The binder covered a surface of loops and strands, edged by short helical stretches, on a NUDIX domain-containing protein from an Anaerolineales bacterium. This surface mixed prolines, aromatic rings and aliphatic side chains with acidic and other polar groups. The binder was a helical miniprotein of 63 residues that met it mainly through its first and third helices.

Target sequence: MLPFFITNLEENMPTLGVEVVVVKEARILLTLREDIPMWCLPGGGVEAGESVAQAALREVYEETGVQVKLTRLVGVYSRPNWDRGGDHDIVFTAVPISGAPRPLDGEALDVQYFAPDALPPHFFWWQRQRIVDALERHTAVSTLQDAPWPFGAMTADEVRSANRNGTANFKLNDIMVQFIQSGITHCEVGDEL

Starting binder sequence: MKKYTSDQASFVLAFLVRQYKHAKKNGDEETEEEAREEIKELLDDYDIEEFPEAYRKLVKEFL

A model of the two together, with the target as the first chain:
Amino acid sequence: MLPFFITNLEENMPTLGVEVVVVKEARILLTLREDIPMWCLPGGGVEAGESVAQAALREVYEETGVQVKLTRLVGVYSRPNWDRGGDHDIVFTAVPISGAPRPLDGEALDVQYFAPDALPPHFFWWQRQRIVDALERHTAVSTLQDAPWPFGAMTADEVRSANRNGTANFKLNDIMVQFIQSGITHCEVGDEL
Amino acid sequence: MKKYTSDQASFVLAFLVRQYKHAKKNGDEETEEEAREEIKELLDDYDIEEFPEAYRKLVKEFL
């Protein structure tokens, strides 16, 4: 008999990603995603063989054409019930070194800097708090951002694939409700500034 | 009358632009043309100033 606690680990593995709050002249860099066309922070999954900081630099460049210097580790933000295995993101702040923001094919539809008080209306609720924390100089927080997964048995990859290929028939209001309404945000470590 | 608020139209526009770019990348000329036509039909119902500022650059690419 296989050990009870070691079964099917690969089916429900949590994912690790990075997000970067790039600040230029009090504005932040956002991308309009291709897979789910909403505005968001540049970022993505950490790949084998790289550190989380290397992933952050790579993802910002790949999505926006901007080379950055990371300046601060804001914290770790967990959505443990989002998708099958939960999503955990490491958030950095950064400043641009070079490159004008531009969408790169296959990554983003658009890239722009926004004032924090004028974010786009179609914006992920979990990232709103991450931006606030970054701009309020939080460092090394660990924060729970819980919400139930709204897509039933579909994985995040299946949702993104269906949206990207135009095969999903998601009603606009349902998509907006799940992505722009607040879930639970609770700083578990490091929130006292 | 307009099907969508300007905020909803922005979201629809982003879906159509993605479909257009995907078809263009794959050489699917029929889907590309259909998406372009749907984008233009959507934009006929709105002045550019009715779109949130975040989407106006994208609107201008198809005017």
């Amino acid at each position: 008999m296989l050990p009870f606690f070691i079964t099917n680990l690969e089916e429900n593995m949590p994912t690790l990603g990075v997000e970067v709050v790039v600040v230029k002249e009090a504005r932040i860099l956002l991308t309009l995603r291709e897979d789910i066309p909403m505005w968001c922070l540049p970022g993505g999954g950490v790949e084998a063989g790289e550190s989380v900081a290397q992933a952050a630099l790579r993802e910002v460049y790949e999505e926006t054409g901007v080379q950055v210097k990371l300046t601060r580790l804001v914290g770790v933000y967990s959505r443990p019930n989002w998708d099958r295995g939960g999503d955990h993101d490491i958030v950095f702040t950064a400043v641009p070194i070079s490159g004008a923001p531009r969408p790169l094919d296959g990554e983003a539809l658009d890239v722009q800097y926004f004032a924090p008080d004028a974010l786009p209306p179609h914006f992920f609720w979990w990232q709103r708090q991450r931006i606030v924390d970054a701009l309020e100089r939080h460092t090394a927080v660990s924060t729970l951002q819980d919400a139930p997964w709204p897509f039933g048995a579909m994985t995040a990859d299946e949702v993104r694939s269906a949206n990207r290929n135009g095969t999903a028939n998601f009603k606009l209001n349902d998509i907006m409700v799940q992505f722009i309404q607040s879930g639970i945000t609770h700083c578990e470590v490091g929130d006292e500034l | 009358m307009k099907k969508y608020t300007s905020d909803q139209a922005s979201f629809v526009l982003a879906f159509l632009v993605r479909q257009y770019k995907h078809a263009k990348k794959n050489g699917d000329e029929e889907t590309e043309e259909e998406a372009r036509e749907e984008i233009k039909e959507l934009l006929d119902d709105y002045d550019i100033e009715e779109f949130p500022e975040a989407y106006r650059k994208l609107v201008k690419e198809f005017l």

All structures here were modeled, so every effect on binding is a prediction and not a measurement.

## Candidate 1

Ser10His + Lys57Ser changed both contacting helices. Ser10 grazed the target's His122, while Lys57 formed a salt bridge with its Asp110. The result was a predicted loss, with no reliable bound structure. Histidine may have crowded the site, or serine may have been too short to reach Asp110. The starting sequence remained the working design.

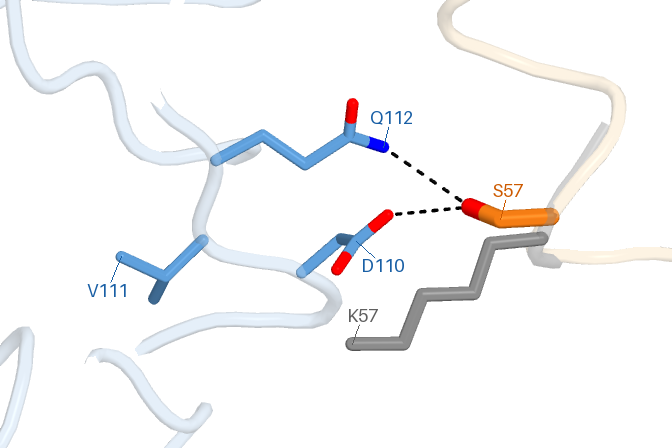
Lys57Ser is shown near the target's Asp110 and Gln112, with the old side chain gray, the new one orange and target residues blue. In every panel, a dashed line is a polar contact in that particular model; a bond that most other predictions lack is treated as absent in the text.

## Candidate 2

Phe11Glu + Phe15Ala replaced two rings on helix 1, the first lying against the target's His122 and the second against its Pro37 and Asn163. This was a poorer predicted binder that could not be placed with confidence. Trading both rings for a charge and a methyl group probably removed too much nonpolar surface.

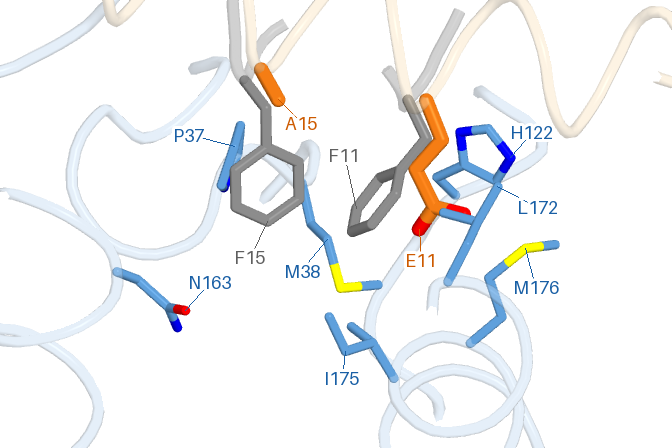
Phe11Glu + Phe15Ala, overlaid on the earlier design's pose, is shown near the target's Pro37, His122 and Asn163.

## Candidate 3

Val17Ala + Lys21Leu altered two helix 1 residues that lightly touched the target's Leu109, with Lys21 also brushing its Glu34 and Ala108. The pair was predicted to be damaging and gave no dependable complex. Such faint original contacts offered little explanation.

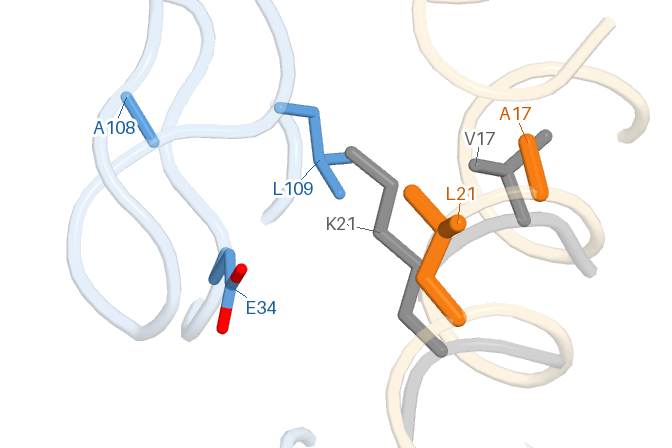
Lys21Leu + Val17Ala, overlaid on the earlier design's pose, is shown beside the target's Glu34, Ala108 and Leu109.

## Candidate 4

Lys21Arg + Thr31Lys changed the same lysine near the target's Leu109, along with a helix 2 residue that had no stable target contact. A predicted gain made this the working design. Arg21 lay against Leu109 and hydrogen-bonded to its backbone, and the binder's Phe11 picked up the target's Asn173. Lys31 stayed clear of the interface. Arginine's long stem and broad hydrogen-bonding tip plausibly suited the site, although it was not tested alone.

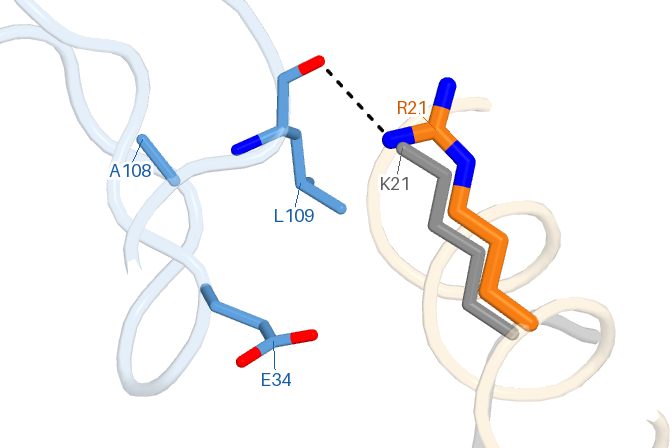
Lys21Arg is shown beside the target's Glu34, Ala108 and Leu109.

## Candidate 5

Val17Ile + Tyr55Phe enlarged the valine near the target's Leu109 and removed a hydroxyl from helix 3. Tyr55 had both packed against and hydrogen-bonded to the target's Trp39 and His122. The predicted loss was large, and no convincing binding mode emerged. Phenylalanine keeps the ring but cannot make the hydroxyl's bonds, a likely cost, though isoleucine may have contributed.

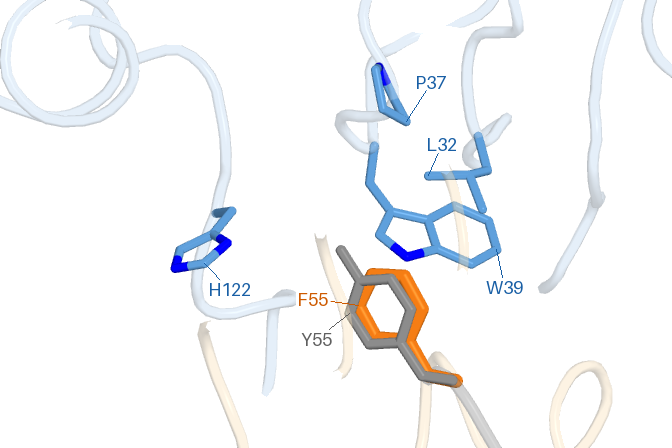
Tyr55Phe is shown among the target's Leu32, Pro37, Trp39 and His122.

## Candidate 6

In Val12Ala + Arg21Leu, the valine had only skimmed the target's Ala168, whereas the arginine had bonded to the backbone of its Leu109. The candidate was a poorer predicted binder with an uncertain position on the target. Leucine at 21 had now accompanied two losses, perhaps because it lacks both reach and a polar tip.

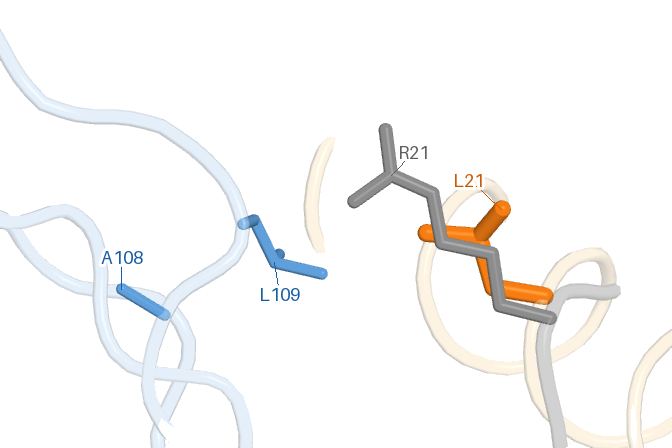
Arg21Leu is shown beside the target's Ala108 and Leu109.

## Candidate 7

Ala14Tyr + Ala54Trp put large rings at two small positions. Ala14 rested on the target's Pro37. Ala54 sat against its Trp39, Phe114 and Pro120, with a backbone hydrogen bond to Gln112. The changes were predicted to be severely damaging and left no trustworthy complex. Where a methyl group already touches the target, a ring may simply not fit.

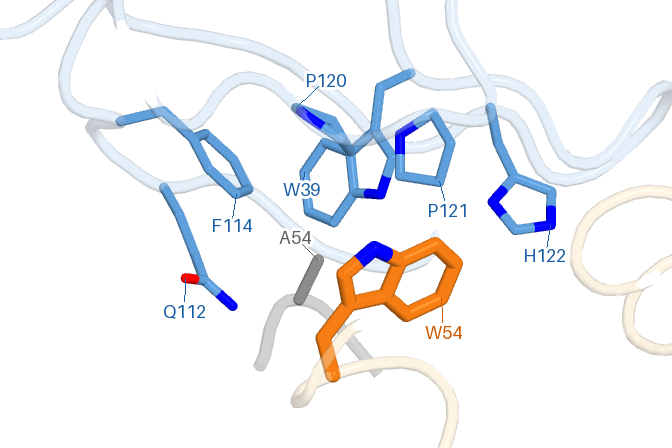
Ala54Trp is shown among the target's Trp39, Gln112, Phe114 and Pro120.

## Candidate 8

Phe11Trp + Arg18Ile reworked the middle of helix 1. Phe11 touched the target's His122, Asn173 and Met176. Arg18 hydrogen-bonded to the target backbone at Glu34, Asp35 and Asn163, and also contacted Leu109 and Arg164. The predicted gain was large, and this became the working design.

Trp11 bonded to the backbone of the target's Pro37 and packed against Pro37, Met38, His122 and Ile175. Ile18 fitted along the target loop from Glu34 to Pro37 and kept the Arg164 contact. The binder's Val17 settled against Leu109, while its Arg21 lost the backbone bond there. Closer nonpolar packing apparently outweighed several lost hydrogen bonds, though neither change could be credited alone.

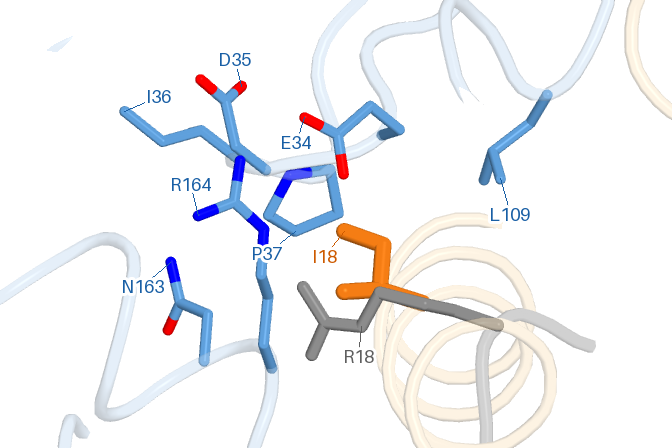
Arg18Ile is shown beside the target's Glu34 to Pro37 loop, Asn163 and Arg164.

## Candidate 9

Asp7Asn + Gln8Glu shifted a negative charge one step along helix 1. Asp7 made a backbone hydrogen bond with the target's His122, and Gln8 bonded to its Asn173. The pair was predicted to be advantageous and was carried forward. Asn7 kept the bond and added packing against the target's Pro121, while Glu8 only brushed Asn173. A neutral amide may sit more comfortably beside proline than a carboxylate does.

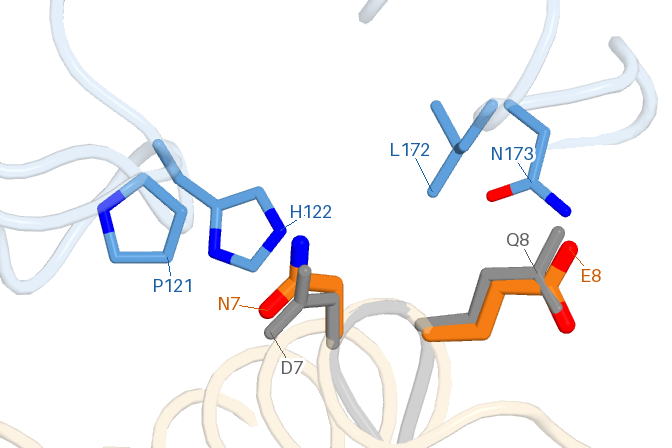
Asp7Asn + Gln8Glu is shown near the target's Pro121, His122 and Asn173.

## Candidate 10

Asn7His + His22Tyr replaced the asparagine beside the target's Pro121 and His122, and a helix 1 histidine lying against its Arg164. A predicted loss followed. Tyr22 kept the Arg164 contact, but His7 lost both the backbone bond and the Pro121 packing. Helix 3 gained contacts while the binder's Trp11, Phe15 and Val17 each lost one, suggesting that helix 1 was less well seated.

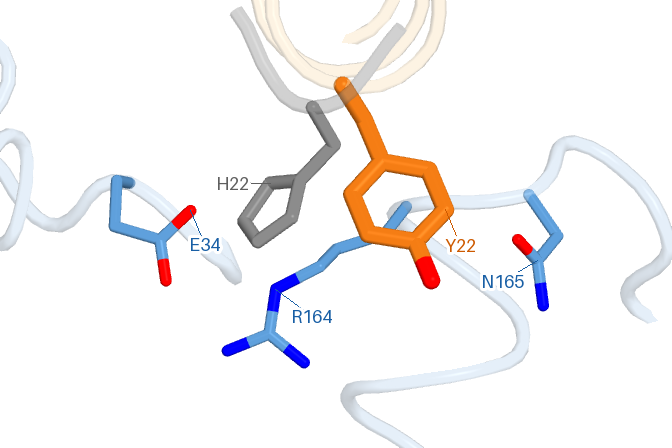
His22Tyr is shown beside the target's Glu34, Arg164 and Asn165.

## Candidate 11

Glu37Asp + Arg56His changed binder residues in helices 2 and 3, neither in steady contact with the target. This was a better predicted binder and became the working design. The new residues also stayed off the interface. The binder's Ser10 gained a hydrogen bond to the target's His122, while Tyr55 lost its bond to that residue and Phe15 left the target's Pro37. The contacts did not clearly explain the gain.

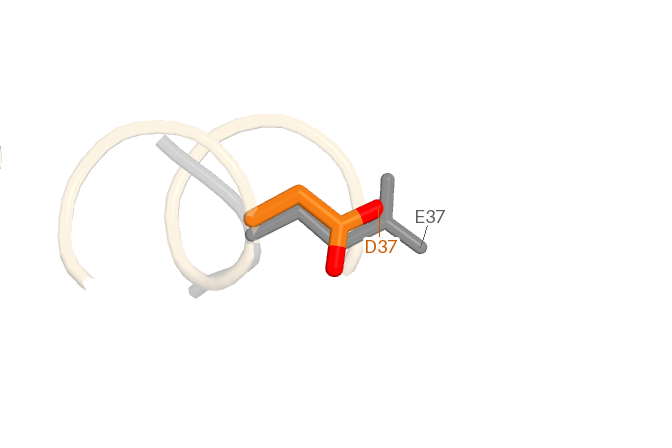
Glu37Asp is shown with no target residue close enough to draw.

## Candidate 12

Asn7Glu + Ala54Arg introduced charges at two contact sites, the first by the target's Pro121 and His122 and the second by its Trp39, Phe114 and Pro120. The combination was predicted to be damaging. Arg54 preserved alanine's contacts, but Glu7 lost the backbone bond to His122. The binder's Ser10 also lost its bond there, and its Pro52 and Tyr55 left Pro121. The longer side chains may have loosened the fit around this target loop.

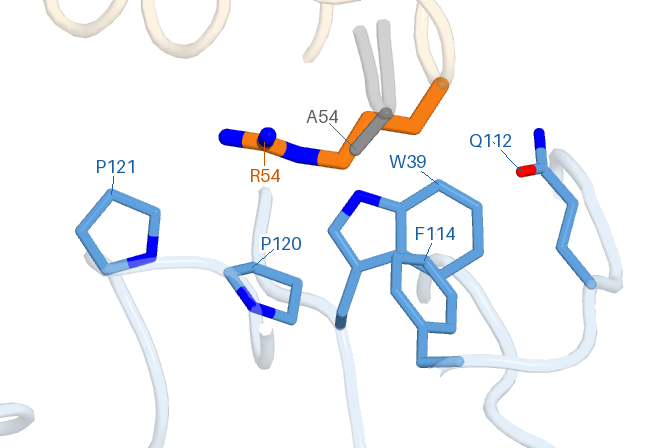
Ala54Arg is shown among the target's Trp39, Gln112, Phe114 and Pro120.

## Candidate 13

Trp11Ile + Arg21Leu replaced the ring against the target's Pro37, Met38 and His122, and the arginine against its Leu109. This was a much poorer predicted binder. Ile11 reached the same three residues, but Leu21 only grazed Leu109. The binder's Ile18 also left Leu109, and both Asn7 and Ser10 lost their bonds to His122. The larger side chains had probably helped hold helix 1 in position.

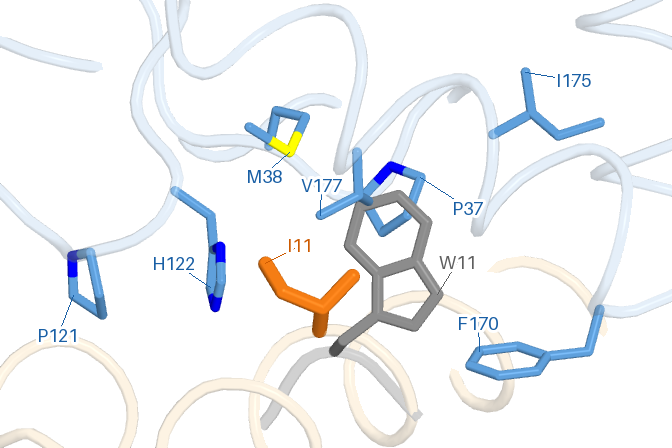
Trp11Ile is shown near the target's Pro37, Met38 and His122.

## Candidate 14

Phe15Thr + Lys57Asn removed a ring touching the target's Asn163 and the salt bridge to its Asp110. The outcome was a predicted gain, giving a new working design. Thr15 made only light contact with the target's Pro37 and Asn163. Asn57 packed against Asp110 and hydrogen-bonded to it, while the binder's Tyr55 and Leu58 gained the target's Leu32. Neither ring nor charge was therefore essential, and the shorter side chains may have let helix 3 settle closer.

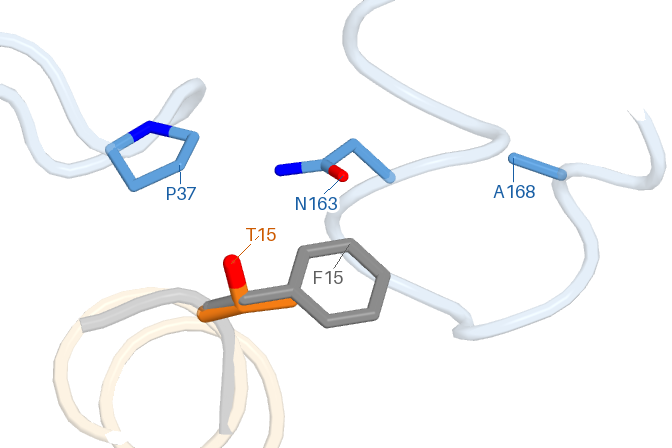
Phe15Thr is shown near the target's Pro37, Asn163 and Ala168.

## Candidate 15

Thr15Lys + Ile18Phe enlarged the lightly engaged threonine and the isoleucine spanning the target's Glu34 to Pro37 loop, Leu109 and Arg164. A large predicted loss resulted. Lys15 packed against the target's Asn163, but Phe18 lost Asp35, Ile36 and Pro37. Despite some new contacts elsewhere, the binder's Ser10, Val17 and Gln19 each lost one. A flat ring probably followed the loop less well than a compact branched chain, though lysine may have shared the blame.

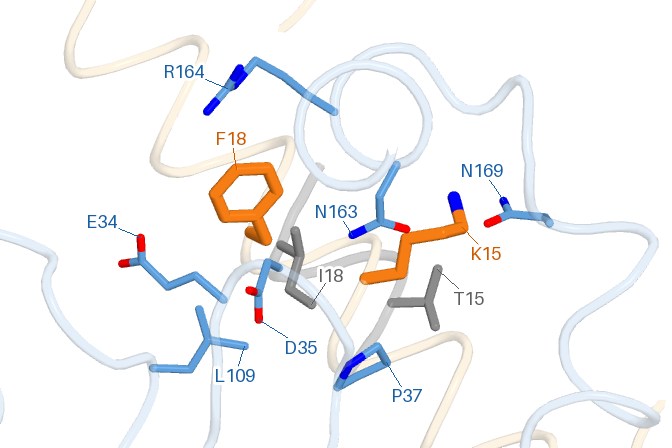
Ile18Phe + Thr15Lys is shown near the target's Glu34, Pro37, Asn163 and Arg164.

## The final design

Candidate 14 was the best overall, a far better predicted binder than the start, with a confidently modeled interface. It carried Asp7Asn + Gln8Glu + Phe11Trp + Phe15Thr + Arg18Ile + Lys21Arg + Thr31Lys + Glu37Asp + Arg56His + Lys57Asn.

Final binder sequence: MKKYTSNEASWVLATLVIQYRHAKKNGDEEKEEEARDEIKELLDDYDIEEFPEAYHNLVKEFL

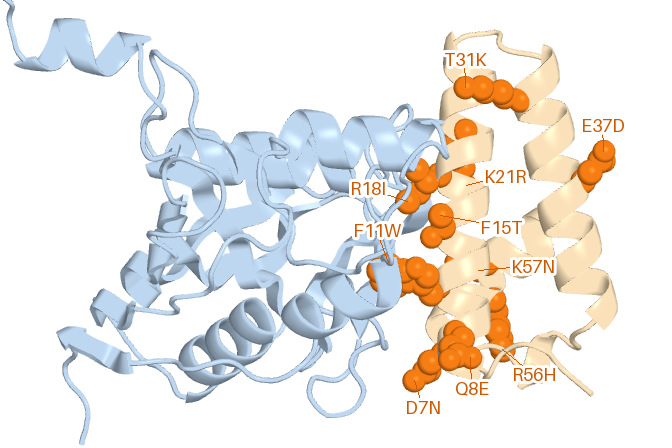
The whole final complex is shown with the target pale blue, the binder pale orange and side chains that differ from the start as orange spheres.

On helix 1, the predictions favored tryptophan at 11 against the target's Pro37, Met38 and His122, alanine at 14 over Pro37, and isoleucine at 18 along the Glu34 to Pro37 loop. They also favored small polar residues at 7 and 10 beside His122, a modest side chain at 15, and arginine at 21 against Leu109. On helix 3, they favored alanine at 54 against the target's Trp39 and Phe114, tyrosine at 55 bonding to Trp39, and asparagine at 57 facing Asp110.

The predictions argued against bulk at binder positions 14 and 54, histidine or glutamate at 7, glutamate or isoleucine at 11, phenylalanine at 18 or 55, and leucine at 21. Because every change came with a partner, these preferences remained inferences from pairs.